A phenylalanine, set on a helix among aromatic, aliphatic and lysine side chains, marked the binding site on a glycerophosphodiester phosphodiesterase family protein from Arcobacteraceae. A 74-residue helical minibinder was mutated against this surface, and each design was compared with the best so far, termed the reference. All structures and binding effects were computed rather than measured.

Target: MDWLIQYPIAHRGLHMGFTIPENSNLAFKKALEKNYAIELDIRITKDNQVVVFHDKNLLRICASKKKIANQAYSNLKKFNLYHTSEKIPLLSEVLELINGQVPVLIEVKNYGTVGLFEELLSKELENYKGHFAVCSFNVEVINWFKQNKPDIKRGLIFGDLKKFQIKFYKIVFLYRLFTSKPDFISLDYKLLDTFLVNFCRFFNKPLVSWTIDSKKKLRKARHIVDNIIFENIKIKKDRS

Starting binder: MTRQERQVAFVMEVYRGFSPEERRLMRVLFAKVYAANGGSPIIALFAEKIDDPEERAELKQAMAASLIERRRRQ

Structure prediction before any mutation:
Amino acid sequence: MDWLIQYPIAHRGLHMGFTIPENSNLAFKKALEKNYAIELDIRITKDNQVVVFHDKNLLRICASKKKIANQAYSNLKKFNLYHTSEKIPLLSEVLELINGQVPVLIEVKNYGTVGLFEELLSKELENYKGHFAVCSFNVEVINWFKQNKPDIKRGLIFGDLKKFQIKFYKIVFLYRLFTSKPDFISLDYKLLDTFLVNFCRFFNKPLVSWTIDSKKKLRKARHIVDNIIFENIKIKKDRS
Amino acid sequence: MTRQERQVAFVMEVYRGFSPEERRLMRVLFAKVYAANGGSPIIALFAEKIDDPEERAELKQAMAASLIERRRRQ
């Protein structure tokens, strides 16, 4: 997994305000120009197309209340990202654009029935020759890859805990760690001062942290983690 | 000391520092993980190392029951 920790990871590509939208082909091109690894978010459409988009609905990015899961891709591709000419990409288009030039970290946003989305994703990844891993907040997604596609590197994303989970966060973490057996941990920056870092070290799990969006966070995280998922800051790459 | 023994020792240290409520929740969840994986050498070793014989027996019984439930669902 050396590729996971070698290059800083651009969160949703190398986006910039409203002019370079997150999770857009343009943001991915900008990340490629700077030789950053790319993190991106995927969802499944009503007609079973895998698209690159973070939110469950189009409100924040496209000013529409419509939900990704309720639309065919033919409808989704009509929306502009903010006020740009960028469209919601298919994952297949993004993978073709990246073409193995940099590593890709793929967050699977499935909070419904696990199986179909993961199988479709696996088929798209079957012939992709670049370095990549899948990750999710949903441990059942990671369990699906553990059982069905164990050769695909998988990450457990941990953070955004519900109120009752905060009290038992160590137990919740151990449960998810042991059931999903991830190849790496992607940990909320807010949890870097907790005992969870010690769990990652003792279980020999590479640790990345999100979202590093200030120099202060960068300085702190670099003493703790193996790599960062960043946005809205300039960072020096380890390799020139 | 093996990697598994080191990992179990670390998890046991955390377990011993838990409240009774936390220890019970951890035992319940570890039994579920054990069944989901079709067994787990780390969880089995952890269960053997529990100091309190009542807690140890409870986890072992839950591990066995969880495997039976897993087979019924398959």

In the starting model, binder helix 1 lay against target Phe195, Phe199, Phe202 and Phe203. Helix 2 ran along target Phe168, Ile171, Leu174, Tyr175 and Phe178, the phenylalanine noted above, which helix 3 also reached.

## Design 1

Adding Arg3→Glu/Ile42→Glu to the binder was predicted to tighten binding. On helix 3, residue 42 exchanged packing against target Phe178 for a salt bridge with Lys181, while residue 3 still only grazed Asn204. The new charge pairing may have helped, although neither mutation was tested alone. Both entered the reference.

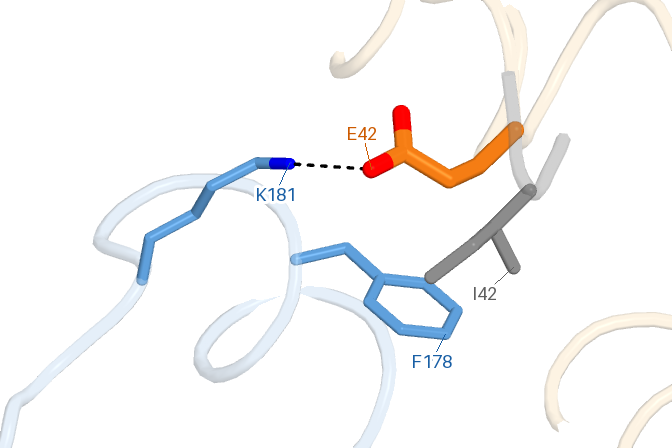
Ile42→Glu beside target Phe178 and Lys181, with the old side chain gray, the new one orange and target residues blue. Throughout, dashed lines are the polar contacts of just the one model drawn; some don't hold up in repeat predictions, and the text doesn't count them.

## Design 2

In the modelled complex, Ala31→Gly was an affinity-enhancing change. Neither side chain at this helix 2 position made steady contact with the target, so the contacts did not explain the gain. Gly31 was carried forward.

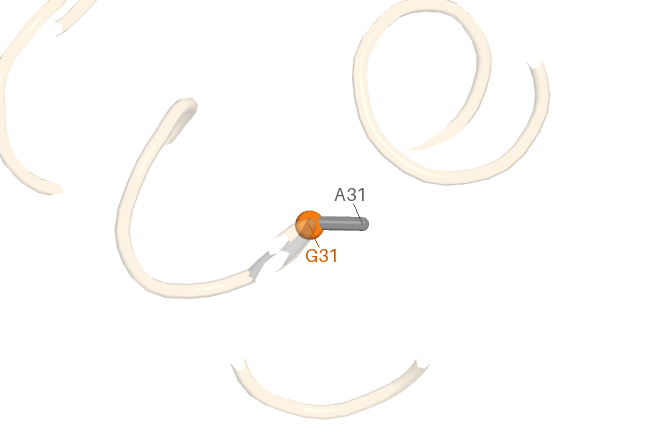
Ala31→Gly, with no target residue near enough to draw.

## Design 3

The Val33→Ala variant was predicted to bind about as well as the reference. Alanine met the same target residues from helix 2, Tyr175, Phe178 and Thr179, suggesting that a methyl group sufficed there. Val33 was retained.

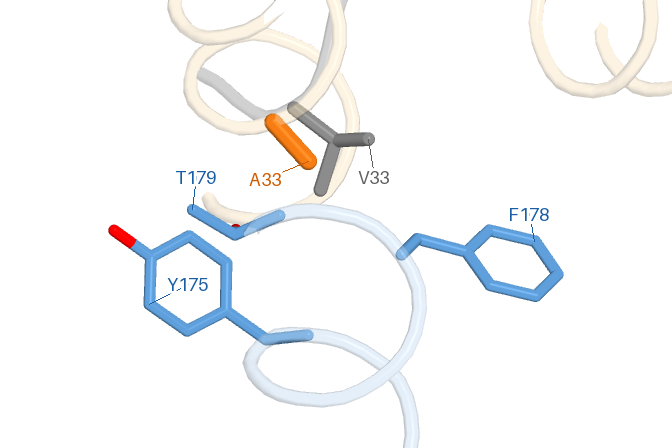
Val33→Ala beside target Tyr175, Phe178 and Thr179.

## Design 4

In the presence of Phe18→Asn/Phe30→Lys/Lys32→Arg/Arg70→His, predicted binding was greatly diminished, and no reliable pose emerged. Binder Phe18, in a loop, had rested on target Lys170 and Ile171, and Phe30 on Phe178; the other positions were peripheral. Replacing those rings with polar groups probably removed useful hydrophobic burial. The reference was unchanged.

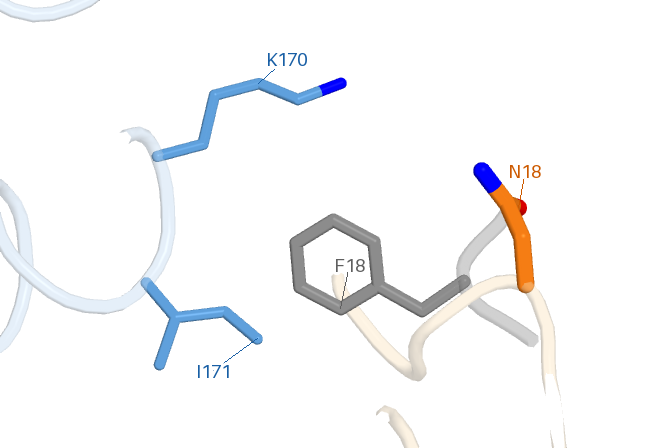
Phe18→Asn with target Lys170 and Ile171.

## Design 5

The modelled interface after Gln7→Glu/Lys32→Ala was much less stable, and both were discarded. Residue 7 on helix 1 kept target Phe203 but lost Phe202, while residue 32 remained marginal to Tyr175. Binder Asn37 also lost its hydrogen bond to the Phe178 backbone. A carboxylate may have been poorly suited to the aromatic surface.

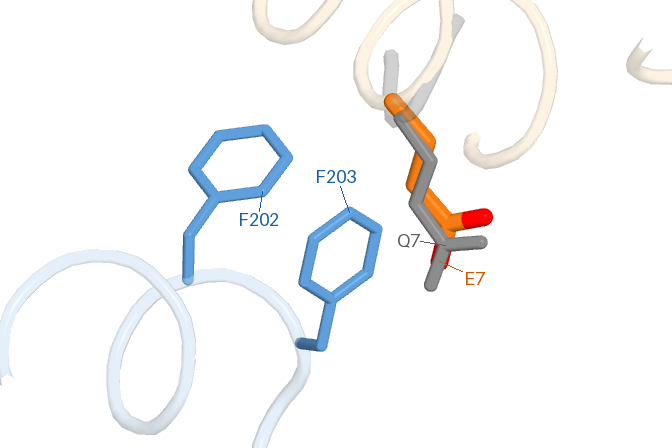
Gln7→Glu near target Phe202 and Phe203.

## Design 6

Introducing Phe10→His was expected to weaken binding greatly. From helix 1, Phe10 had nestled among target Phe195, Phe199, Phe202 and Phe203. Histidine no longer reached Phe203, and binder Val11 left Phe178. Despite new contacts elsewhere, the smaller, polar ring appeared a poor match for this hydrophobic cluster, and Phe10 stayed.

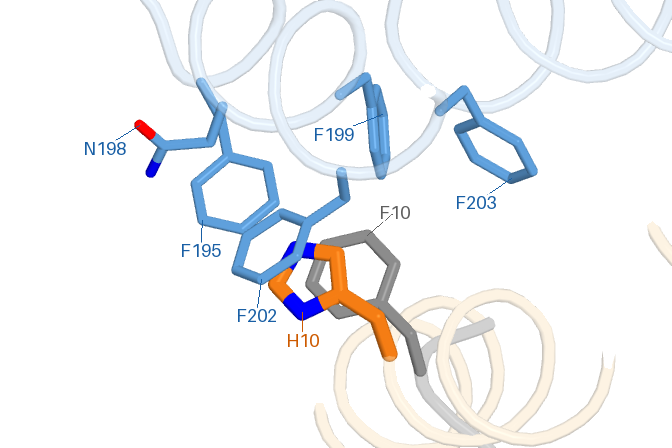
Phe10→His among target Phe195, Phe199, Phe202 and Phe203.

## Design 7

Glu22→Tyr/Asn37→Asp was computed to be strongly affinity-reducing, with no dependable pose, and was dropped. Binder Glu22 had lain against target Phe168 and Ile171, while Asn37 had hydrogen-bonded to Lys146 and the Phe178 backbone. Aspartate cannot donate a side-chain hydrogen bond as asparagine does, which may have mattered, but the tyrosine could also have been responsible.

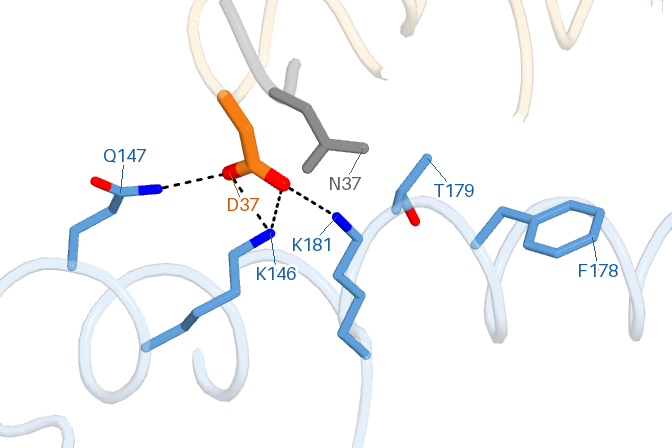
Asn37→Asp near target Lys146, Phe178 and Lys181.

## Design 8

The Phe10→Met variant was predicted to bind less well. Methionine preserved contact with the same target phenylalanines, although binder Val11 again left Phe178. The penalty was milder than with histidine, suggesting that nonpolar character mattered and that a rigid ring fitted better than a flexible chain. Phe10 was kept.

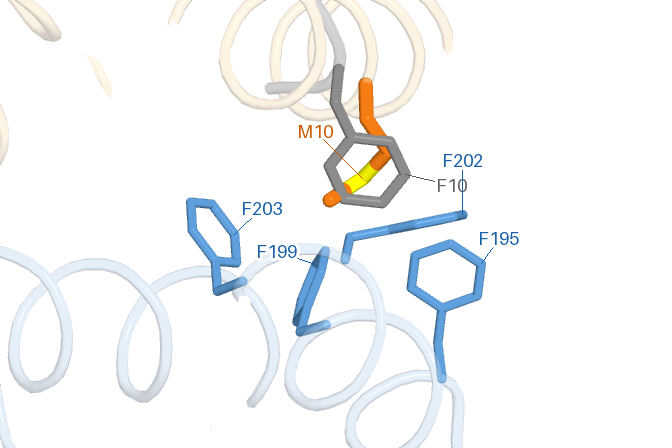
Phe10→Met among target Phe195, Phe199, Phe202 and Phe203.

## Design 9

With Met26→Ile/Val33→Tyr/Asn37→Met/Glu42→Tyr, computed binding fell sharply, and the binder could not be placed with confidence. Met26 had touched target Ile171. The other mutations put a large ring against Tyr175 and Phe178 and removed the side chains that had bonded to Lys146 and Lys181. Crowding and lost polar pairing were both plausible causes, and none was kept.

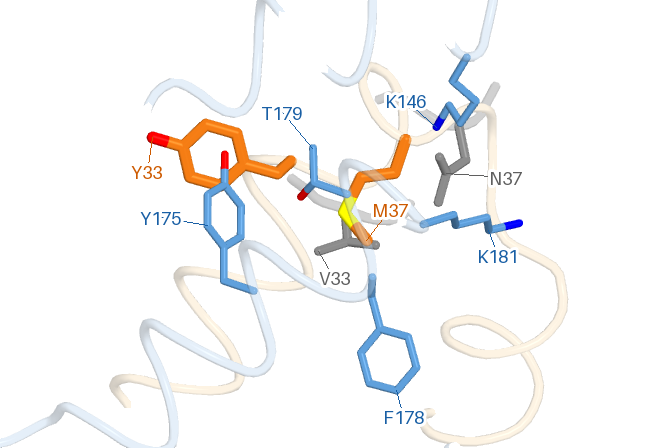
Val33→Tyr and Asn37→Met laid onto the reference pose, near target Lys146, Tyr175 and Phe178.

## Design 10

After Gln7→Arg/Val14→Ala/Ala36→Phe/Asn37→Asp, the predicted interface was far less stable. Arg7 lost target Phe202, Ala14 still met Phe199, and Phe36 reached Asn143. Asp37 formed salt bridges with Lys146 and Lys181 but gave up the backbone hydrogen bond, while binder Phe10 lost Phe203. The added charge pairs apparently did not offset the losses, and the reference stood.

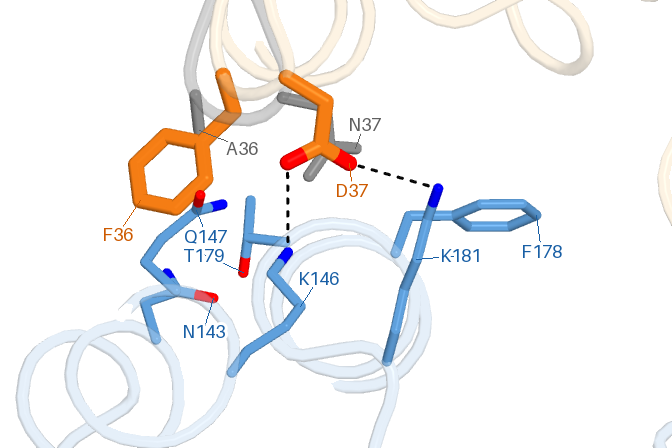
Asn37→Asp and Ala36→Phe near target Asn143, Lys146 and Lys181.

## Design 11

Adding Met26→Phe/Gly31→Ala was predicted to make binding much weaker, and neither was adopted. Residue 26 still lay on target Ile171 and residue 31 stayed clear, yet binder Asn37 lost its hydrogen bonds to Lys146 and Phe178. Helix 2 may have shifted, and undoing the glycine from design 2 probably contributed.

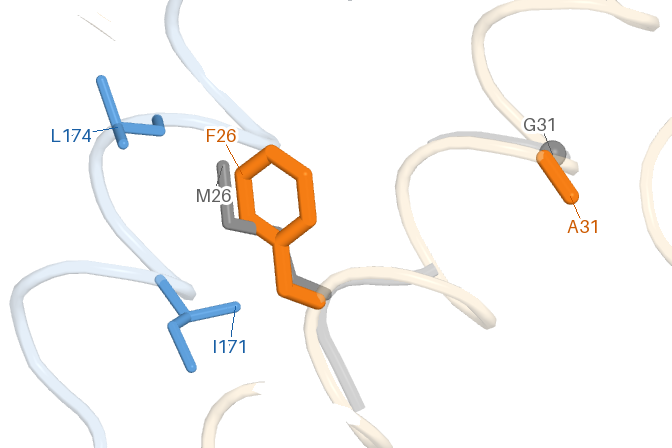
Met26→Phe and Gly31→Ala, with target Ile171 and Leu174.

## Design 12

For the modelled complex, Glu21→Arg/Leu29→Met/Lys32→Ile/Glu42→Met was a severely affinity-reducing change that left the pose uncertain. Binder Glu21 and Glu42 had paired with target Lys167 and Lys181, while Leu29 had packed against Tyr175 and Lys32 had skimmed it. Removing these acids and placing arginine near a lysine may have spoiled the charge match. The set was discarded.

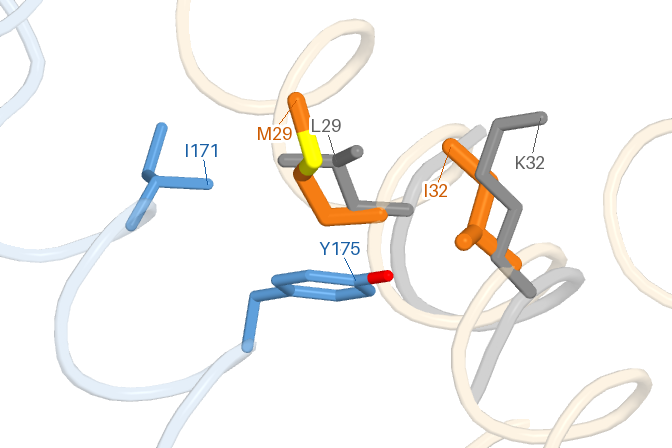
Leu29→Met and Lys32→Ile laid onto the reference pose, with target Ile171 and Tyr175.

## Design 13

The Pro41→Ser variant had about the same predicted affinity as the reference. Neither residue engaged the target steadily from helix 3, although neighbouring Glu42 gained packing against target Phe178. Pro41 remained.

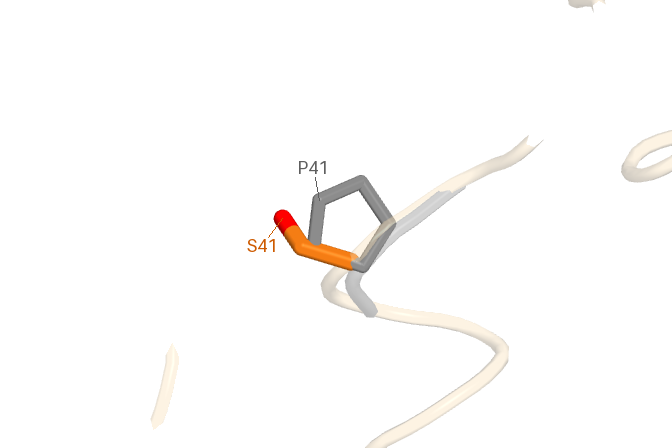
Pro41→Ser, with no target residue within drawing range.

## Design 14

In the presence of Leu25→Val, modelled binding appeared enhanced. The shorter side chain on helix 2 touched target Phe168 and Ile171 just as leucine had, so the contacts offered no clear reason. Val25 joined the reference.

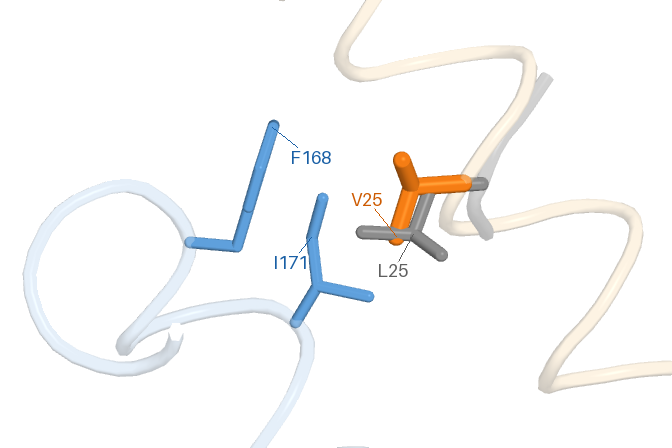
Leu25→Val against target Phe168 and Ile171.

## Design 15

The interface after Arg6→Lys/Val14→Met/Phe18→Tyr/Asn37→Arg was computed to be much less stable, with no trustworthy pose. Binder Arg6 had contacted target Phe202, Val14 had met Phe199, and Phe18 had covered Lys170 and Ile171. Arginine at 37 replaced a compact hydrogen-bonding amide with a long cation near Lys146 and Lys181, one possible cause among several. None was retained.

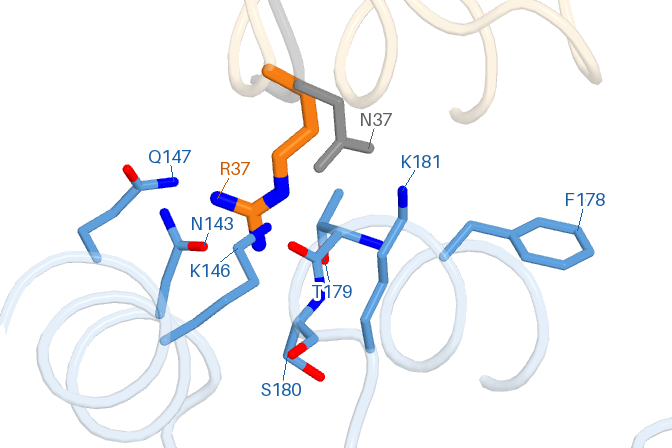
Asn37→Arg laid onto the reference pose, near target Lys146, Phe178 and Lys181.

## Design 16

Introducing Val25→Leu/Val33→Ala/Glu58→Gln/Arg70→Gln was expected to make binding much tighter. Residues 25 and 33 kept their target partners, and the helix 4 positions, 58 and 70, made no steady contact. Binder Asn37 gained a hydrogen bond to the Thr179 backbone, Val11 reached Phe203 and Glu42 packed against Phe178, although the salt bridge from Glu21 to Lys167 was lost.

Alanine may have let helix 2 settle closer. However, it had been neutral alone, and leucine at 25 had earlier trailed valine, so no single mutation could be credited. All four entered the reference.

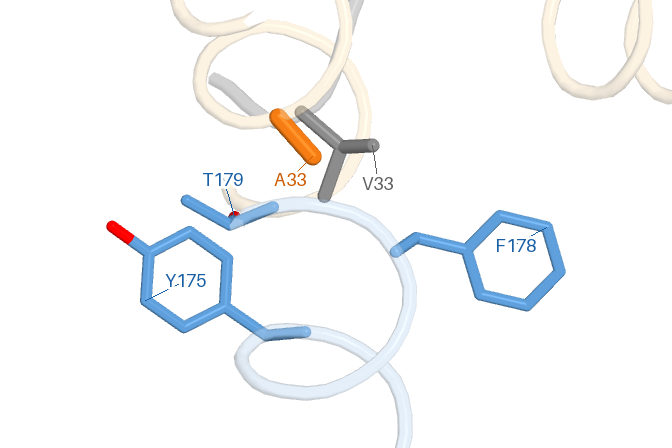
Val33→Ala next to target Tyr175, Phe178 and Thr179.

## Design 17

Phe10→Ala/Met26→Phe/Ala36→Arg/Gly38→Asn reduced predicted affinity. Of the target's phenylalanine cluster, Ala10 touched only Phe202. Phe26 added Leu174 to its Ile171 contact, Arg36 formed a salt bridge with Glu140, and Asn38 stayed clear in its loop. These gains probably fell short of replacing the lost ring, and the reference was kept.

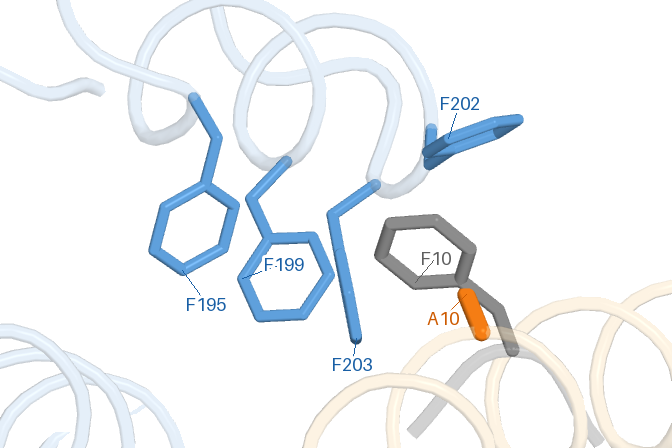
Phe10→Ala with target Phe195, Phe199, Phe202 and Phe203.

## Design 18

The Phe10→Gln/Phe18→Leu/Glu22→Asn/Ala33→Phe variant was predicted to bind far worse, had no credible pose and was set aside. It removed the rings facing the target's phenylalanine cluster and Ile171, shortened the side chain beside Phe168, and added bulk against Tyr175 and Phe178. Lost packing and crowding may both have contributed.

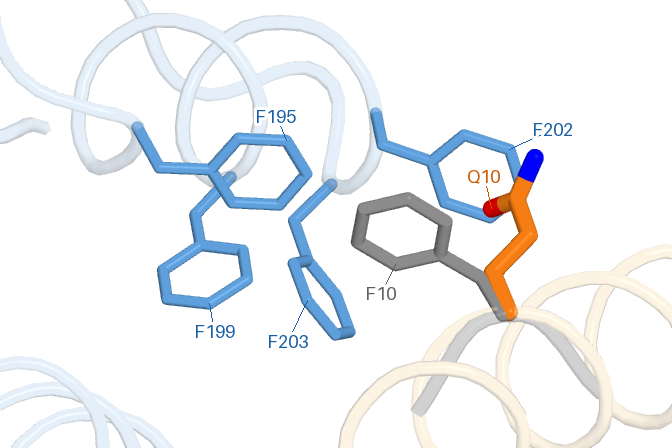
Phe10→Gln laid onto the reference pose, among target Phe195, Phe199, Phe202 and Phe203.

## Final design and preferences of the site

Design 16 was the best overall, with a confidently modelled interface and much stronger predicted binding than the start. Its net mutations were Arg3→Glu/Ala31→Gly/Val33→Ala/Ile42→Glu/Glu58→Gln/Arg70→Gln.

Final binder: MTEQERQVAFVMEVYRGFSPEERRLMRVLFGKAYAANGGSPEIALFAEKIDDPEERAQLKQAMAASLIEQRRRQ

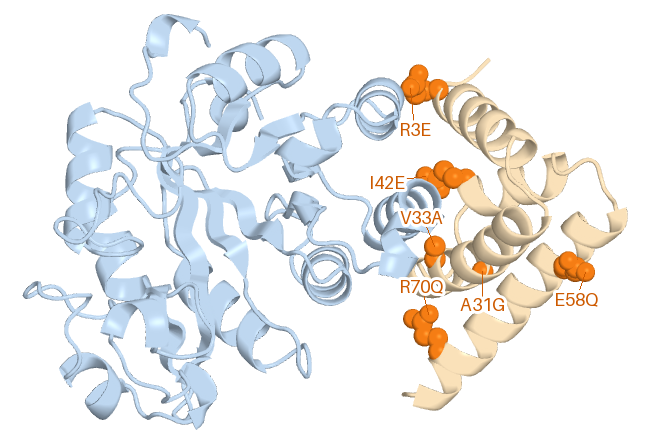
The final complex, with the target pale blue, the binder pale orange and side chains differing from the start as orange spheres.

The predictions favored a hydrophobic face with polar partners at its edge. The clearest preference was for phenylalanine at binder position 10, within the target cluster of Phe195, Phe199, Phe202 and Phe203. The best model also placed binder Phe18 against Lys170 and Ile171, an aliphatic residue at 25 against Phe168 and Ile171, Leu29 against Tyr175, and Phe30 against Leu174 and Phe178.

Around target Phe178, the predictions favored a small residue at binder position 33, asparagine at 37 to bond with Lys146 and the backbone, and glutamate at 42 to pair with Lys181. Glycine was preferred to alanine at 31 despite making no steady contact. The predictions disfavored polar or flexible replacements for Phe10 and, on the weaker evidence of combined mutations, charge at 7, large rings at 33, and replacement of Phe18 or Asn37.